Mutational analysis of a minibinder against an XRE family regulator

The target is an XRE family transcriptional regulator from the Terrabacteria group, and the sequence used may represent a single domain of it.

Target sequence: MNRFGEKLRMLRNQRGLTLRQLGGMLEVDHSYVARLEKGEKMPNVAMVLKISQIFDVSTDVLIKDELEVDDGAAKNY

The starting design is a helical minibinder of 79 residues: SLMQRLTKKEQLKLIAQLDKAMKENDPKEAKRVYRKLVKVILEKGVDPNDPELYQKLMEAVLKFGDFMKRARAEAAAAQ

Modelled complex:
């Protein structure tokens, strides 16, 4: 998952969230969120699942580099 | 700790149930078990000193994603 940080930044920006606001939602420091977005840290399984729930996107969209973040493309029912 | 060992046992049991549901090509049961597994991971966590468990959980998430992609494609082709 080389594009996880890019996708997380896109999802955060689409919601108008600051790094501190997203860090609060994930119960982590905002510097950890920044490192995830820069690709300096890889998320563990719990973090992937939590982000998937917050943004209502499938884990595949977050993990697989060939899938794109799109507001209508991967709705979970 | 005892709580971590019980949580690990529960997570491994749910992985086995999920694998079974996917092998039986039962998307409804697979989704039900997957949601239970996610709940346990998020509520009780994963032992950070157990890299093998981390790998098994990540593999289960990926396998379920692939399974659901195929299940949705099969449902679409049947319509």
């Amino acid at each position: 998952m080389n594009r996880f940080g890019e996708k997380l930044r896109m999802l955060r920006n689409q919601r108008g969230l600051t790094l501190r606001q997203l860090g609060g939602m994930l119960e982590v420091d905002h510097s950890y969120v920044a490192r995830l977005e820069k690709g300096e840290k890889m998320p563990n399984v719990a973090m992937v699942l939590k982000i998937s729930q917050i943004f209502d996107v499938s884990t595949d969209v977050l993990i697989k580099d060939e899938l794109e973040v799109d507001d209508g493309a991967a709705k979970n029912y | 700790s005892l709580m971590q060992r019980l949580t690990k046992k529960e997570q491994l049991k749910l992985i086995a149930q999920l694998d079974k549901a996917m092998k039986e090509n039962d998307p409804k049961e697979a989704k039900r078990v997957y949601r239970k597994l996610v709940k346990v991971i998020l509520e009780k966590g994963v032992d950070p000193n157990d890299p093998e468990l981390y790998q098994k959980l990540m593999e289960a998430v990926l396998k379920f994603g692939d399974f659901m992609k195929r299940a949705r494609a099969e449902a679409a082709a049947a319509q």

The site on the target includes the nonpolar helical residues Val45, Ala46, Leu49 and Ile63, together with polar Asn44 and Thr59 and charged Lys50, Asp60 and Lys64. The binder meets it with its second and third helices. All structures and binding changes described here are computational predictions, not experimental observations. Each mutant is compared with the parent, meaning the best design so far, and its mutations are carried forward only if it becomes the new parent.

1. L62W is strongly disfavored by the calculation. In the parent, Leu62 of helix 3 rests against target Ile63, a pairing of two aliphatic side chains. The mutant has no reliably modelled binding position, so it is only an inference that the larger indole ring is hard to accommodate in this parent.

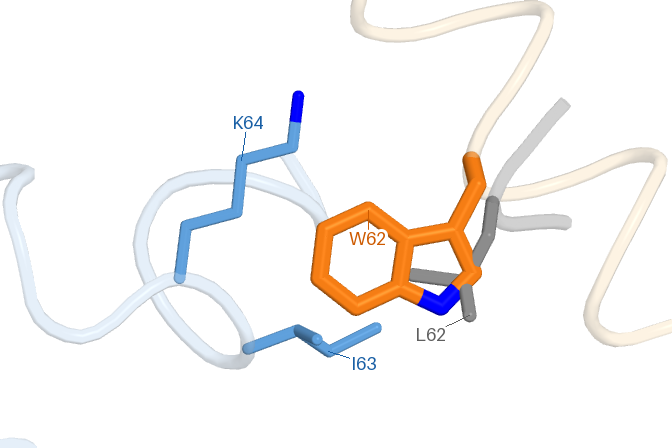
L62W beside target Ile63 and Lys64, with the old side chain in gray, the new one in orange and target residues in blue. These views use one predicted model apiece and draw its polar contacts as dashes; the text follows the consensus of the predictions, so the two can differ.

2. With L57F, predicted binding is much weaker. Binder Leu57, in helix 3, lies against target Val45. Phenylalanine is also hydrophobic, yet the mutant cannot be placed with confidence, which suggests that a broad, rigid ring is the wrong shape here.

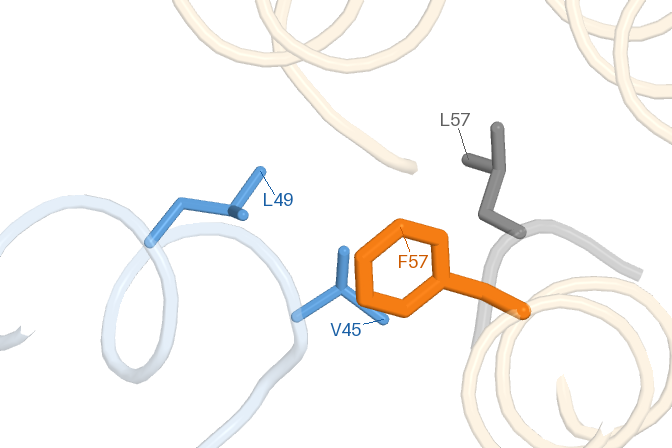
L57F with target Val45 and Leu49.

3. The mutant combining L42E, Y54Q and L57F is predicted to bind worse. In the parent, Leu42 of helix 2 touches target Ala46 and Lys50, while Tyr54 of helix 3 touches target Asn44 and Val45. Both give way to polar side chains, but the mutant's contacts are uncertain. Because L57F is unfavorable alone, the other mutations cannot be judged.

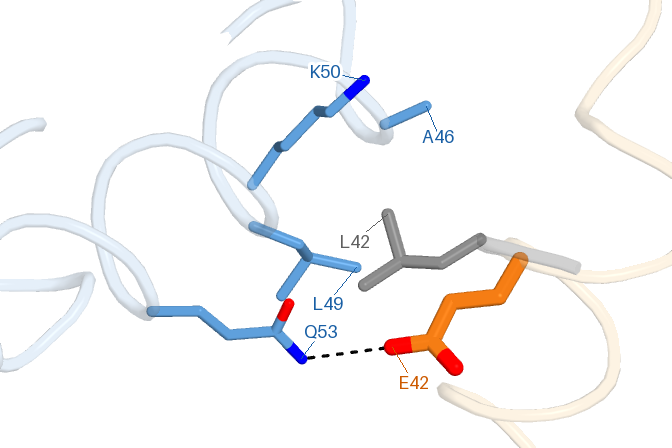
L42E among target Ala46, Leu49, Lys50 and Gln53.

4. D66E leaves predicted affinity about the same. Binder Asp66, in helix 3, forms a salt bridge with target Lys64 but sits near the like charge of target Asp60. The longer glutamate keeps the bridge and avoids that close approach, while binder Leu42 trades target Ala46 for Gln53. No net advantage emerges, and the parent stays.

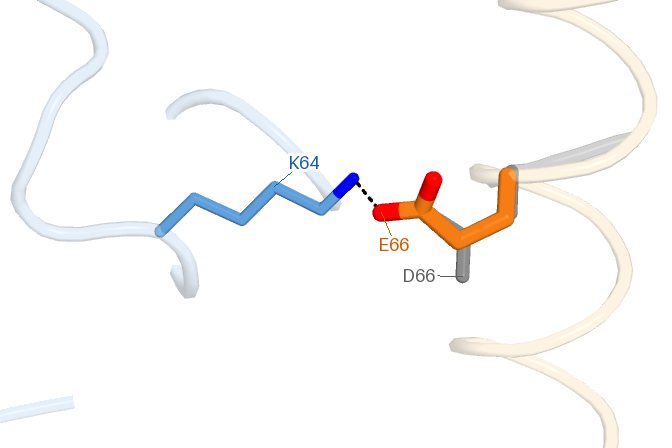
D66E with target Lys64.

5. Together, Y34V, V38G and L57K are computed to be highly unfavorable. In the parent's helix 2, Tyr34 only grazes target Leu49 and Thr59, whereas Val38 packs against that leucine. Glycine removes this side chain and tends to destabilize helices, and lysine puts a charge where the binder met target Val45. Either could contribute, but there is no dependable model of the complex.

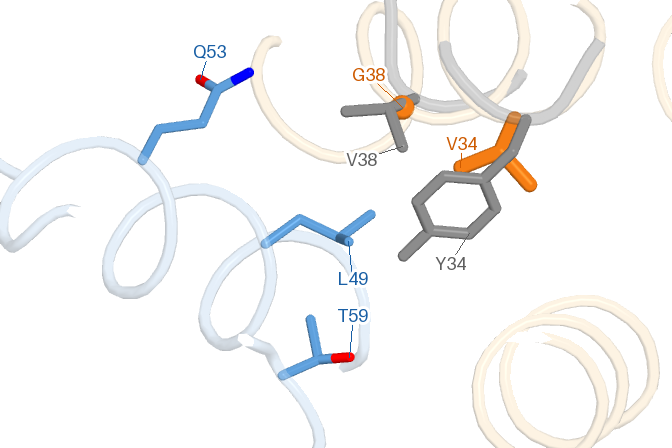
Y34V and V38G, laid onto the parent's pose, with target Leu49, Gln53 and Thr59.

6. With Q11E, predicted affinity increases, and the mutant becomes the parent. Binder position 11 lies in helix 1, and neither glutamine nor glutamate makes lasting contact with the target. The mutation adds a negative charge, but the contacts do not explain the gain.

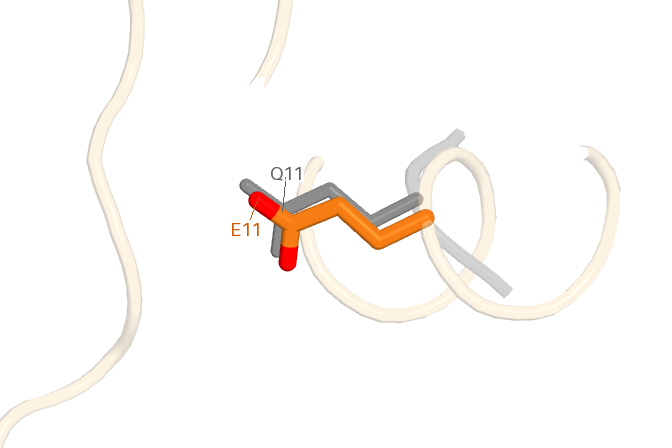
Q11E, with no target residue near enough to draw.

7. L57F, now made alongside Glu11, is predicted to bind much worse. The parent's Leu57 still meets target Val45, and the mutant again lacks a well-defined binding position. The same result in two backgrounds supports a preference for leucine over the aromatic ring.

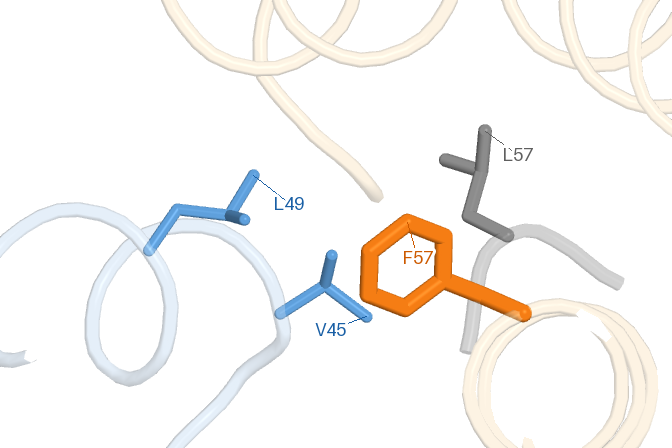
L57F beside target Val45 and Leu49.

8. When L62W is made in the Glu11 parent, predicted affinity decreases sharply. Binder Leu62 contacts target Ile63 as before, while the tryptophan mutant cannot be positioned reliably. Glu11 is therefore not enough to make the larger residue acceptable.

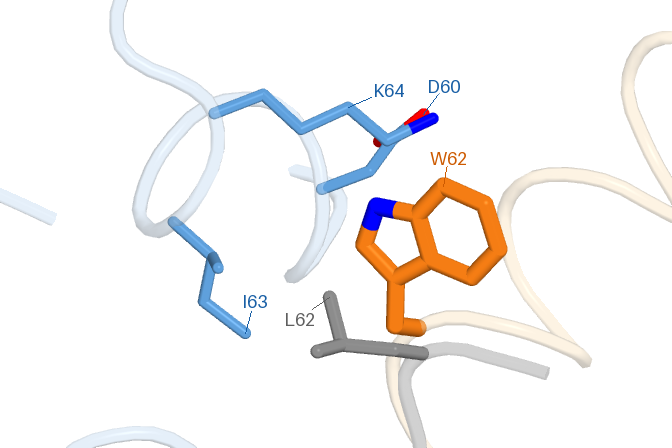
L62W with target Asp60, Ile63 and Lys64.

9. The combination of R32K, Y34F and V61A is heavily disfavored by the calculation. In the parent, Arg32 of helix 2 has no persistent target partner, Tyr34 leans on target Tyr77, and Val61 of helix 3 meets target Thr59. Trimming valine to alanine may cost packing, and phenylalanine lacks tyrosine's hydroxyl. The mutant's placement is uncertain, and no single mutation can be blamed.

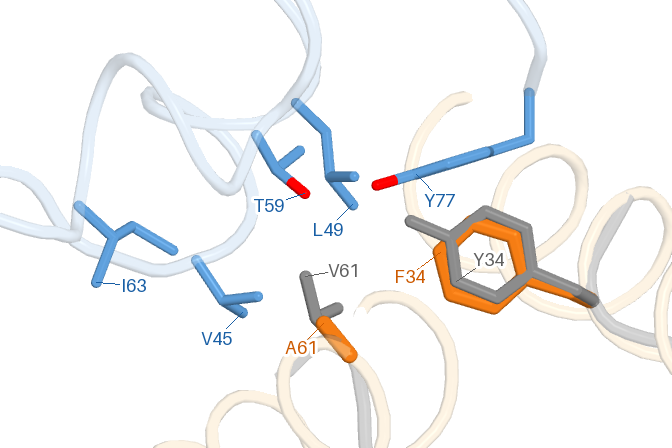
V61A and Y34F, laid onto the parent's pose, with target Val45, Leu49, Thr59, Ile63 and Tyr77.

10. T7V is computed to be roughly neutral and is not kept. Threonine and valine are similar in size, and neither engages the target steadily from this position in helix 1.

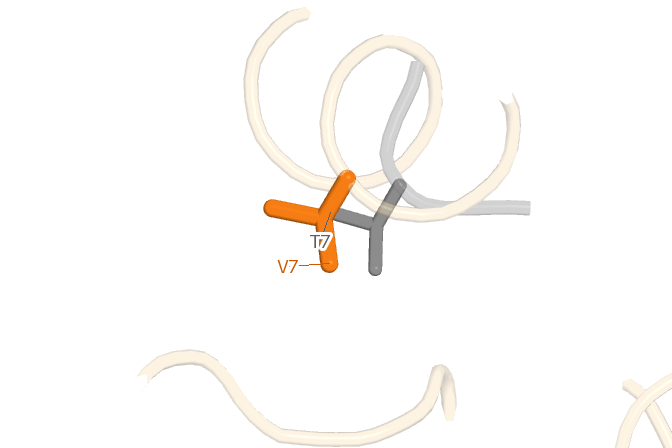
T7V, with no target residue within drawing range.

11. Y54E is strongly favored by the calculation and gives the new parent. Like tyrosine, binder Glu54 packs against target Asn44 and Val45, but it adds a hydrogen bond to the Val45 backbone. That valine begins a target helix, where backbone NH groups often lack partners and negative charge is generally welcome. This probably explains the gain, which comes despite a lost contact between binder Arg72 and target Asn76.

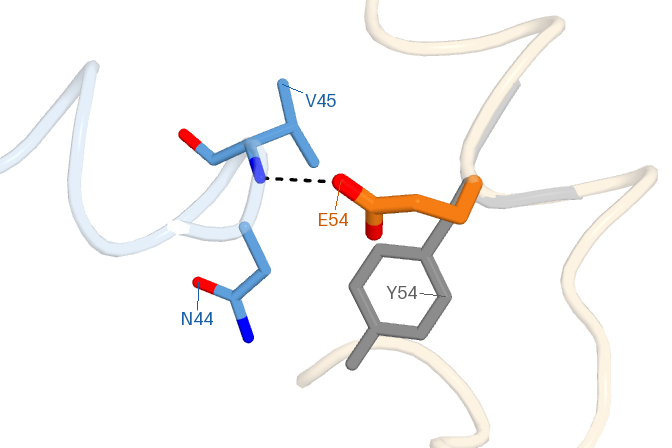
Y54E with target Asn44 and Val45.

12. Predicted binding is weaker with L42N. Binder Leu42 covers target Ala46 and Leu49 in this parent, whereas asparagine merely brushes target Gln53. A short polar amide appears to be a poor substitute beside this nonpolar patch.

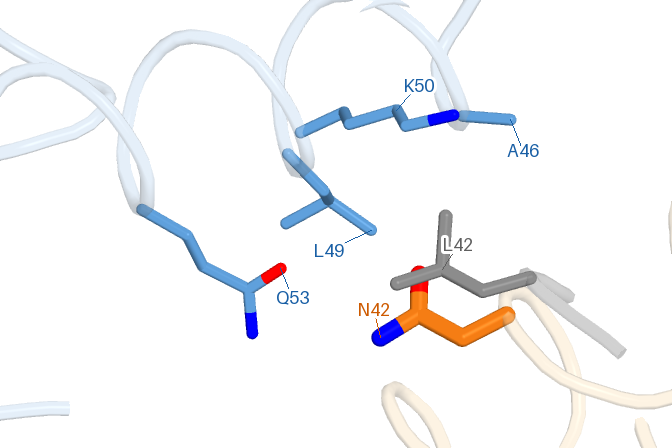
L42N among target Ala46, Leu49, Lys50 and Gln53.

13. The mutant carrying L57E, L62T and D66G is computed to be unfavorable. Binder Glu57 still meets target Val45, Thr62 touches target Asp60 as well as Ile63, and Gly66 makes a backbone hydrogen bond to Asp60 in place of the salt bridge to target Lys64. Binder Val46, Met58 and Val61 gain contacts with target Asn44, Val48 and Leu49, respectively, while binder Ile41 loses target Ala46. The new contacts may not repay a lost bridge and a charge set against valine, but these effects cannot be separated.

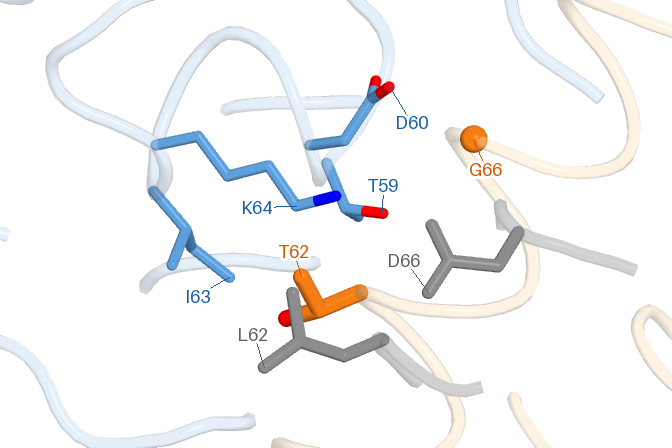
L62T and D66G with target Thr59, Asp60, Ile63 and Lys64.

14. With E54I, predicted affinity decreases greatly. Isoleucine keeps neither the packing against target Asn44 and Val45 nor the backbone hydrogen bond, and binder Met58 loses touch with target Met1. Its hydrocarbon side chain cannot accept a hydrogen bond, so the result supports the proposed role of the carboxylate.

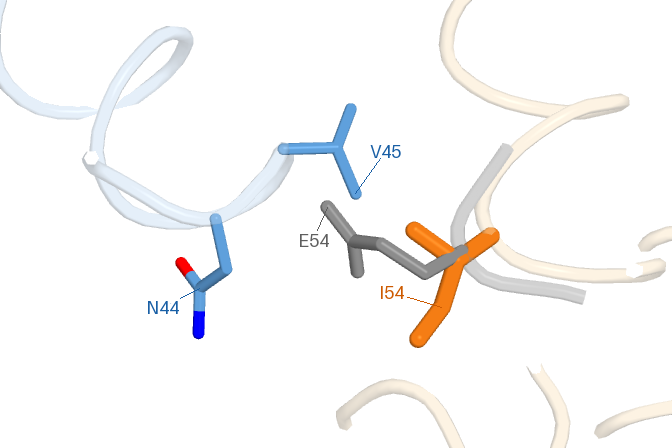
E54I beside target Asn44 and Val45.

15. L42V makes little difference to predicted binding, and the parent is retained. Binder Val42 contacts target Lys50 instead of Ala46 and Leu49. Since the similarly sized asparagine is unfavorable, nonpolar character may matter more here than length.

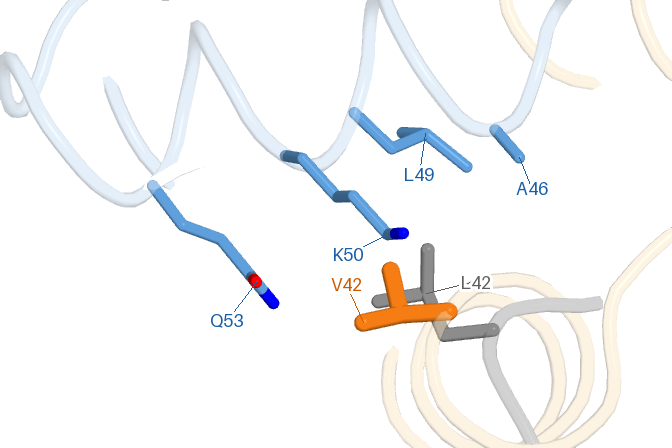
L42V among target Ala46, Leu49, Lys50 and Gln53.

16. The mutant with T7V, E54D and L62W is predicted to bind better and becomes the parent. Binder Val7 has no stable target contact. The shorter Asp54 gives up packing against target Val45 but keeps the hydrogen bond to its backbone and the contact with target Asn44. Binder Trp62 retains leucine's contact with target Ile63, extends to target Lys64 and forms a backbone hydrogen bond with it. Elsewhere, binder Met58 gains target Asn44 and Val48, Leu42 loses target Ala46, and Asp66 is no longer close to target Asp60. L62W alone is strongly unfavorable in both Tyr54 parents, so an acidic residue at 54 may permit a fit that accommodates the ring. No mutant isolates the source of this gain.

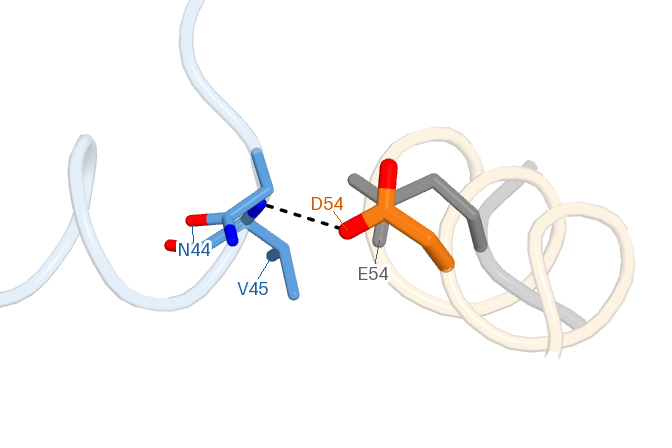
E54D with target Asn44 and Val45.

17. Combining Y34R, V38E and D54E leaves predicted affinity essentially unchanged, so the parent stands. Binder Arg34 skims target Leu49 and Thr59, without tyrosine's faint contact with target Tyr77. Binder Glu38 packs against target Leu49 as valine does, perhaps through its methylene groups. Binder Glu54 keeps the hydrogen bond and regains packing against target Val45. Each mutation may be tolerated, or their effects may cancel.

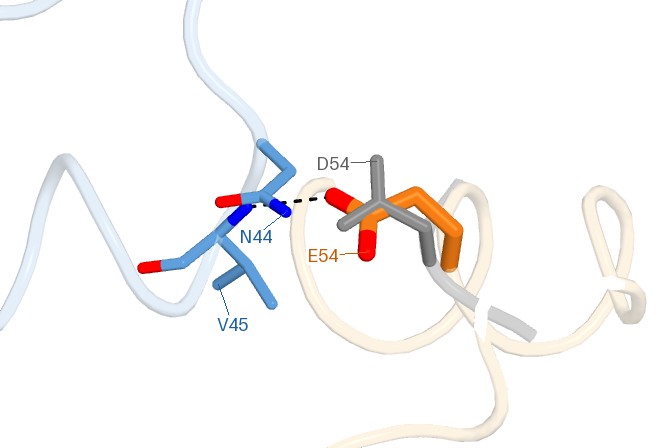
D54E beside target Asn44 and Val45.

The best design is mutant 16, whose predicted binding is much stronger than that of the starting design and whose interface is modelled with confidence. It differs from the start by T7V, Q11E, Y54D and L62W.

Final sequence: SLMQRLVKKEELKLIAQLDKAMKENDPKEAKRVYRKLVKVILEKGVDPNDPELDQKLMEAVWKFGDFMKRARAEAAAAQ

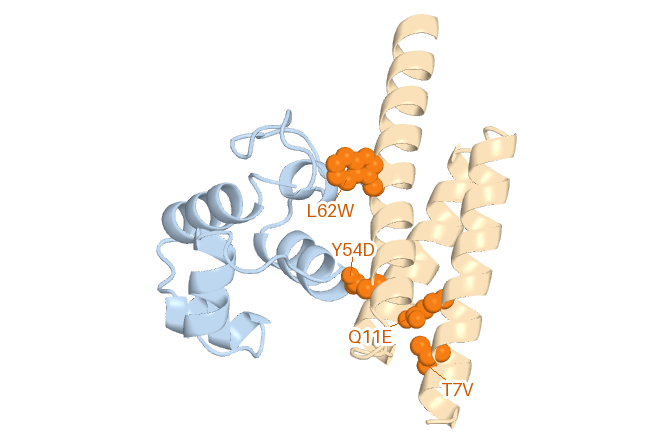
The final complex, with the target in pale blue, the binder in pale orange and side chains that differ from the start as orange spheres.

Against this target, the predictions most clearly favor glutamate or aspartate at binder position 54, hydrogen bonded to the backbone of target Val45. Mostly nonpolar packing carries the rest of the interface. Binder Leu57 and Met58 meet target Val45, binder Val38, Ile41 and Leu42 cover target Leu49, and binder Val61 meets target Thr59. Binder Phe64, Met68 and Arg72 contact target Tyr77, although no mutant tests them. Valine also serves at binder position 42, and either acidic residue at 66 pairs with target Lys64. Binder Glu11 is favored without a steady contact to explain it.

The predictions argue against binder phenylalanine at 57, asparagine at 42, and isoleucine or tyrosine at 54. Shrinking binder residues 38, 61 or 66 is also suspect, though tested only in combinations. Position 62 depends on context: leucine is preferred in the Tyr54 parents, and tryptophan appears in a favored design only alongside Asp54 and Val7.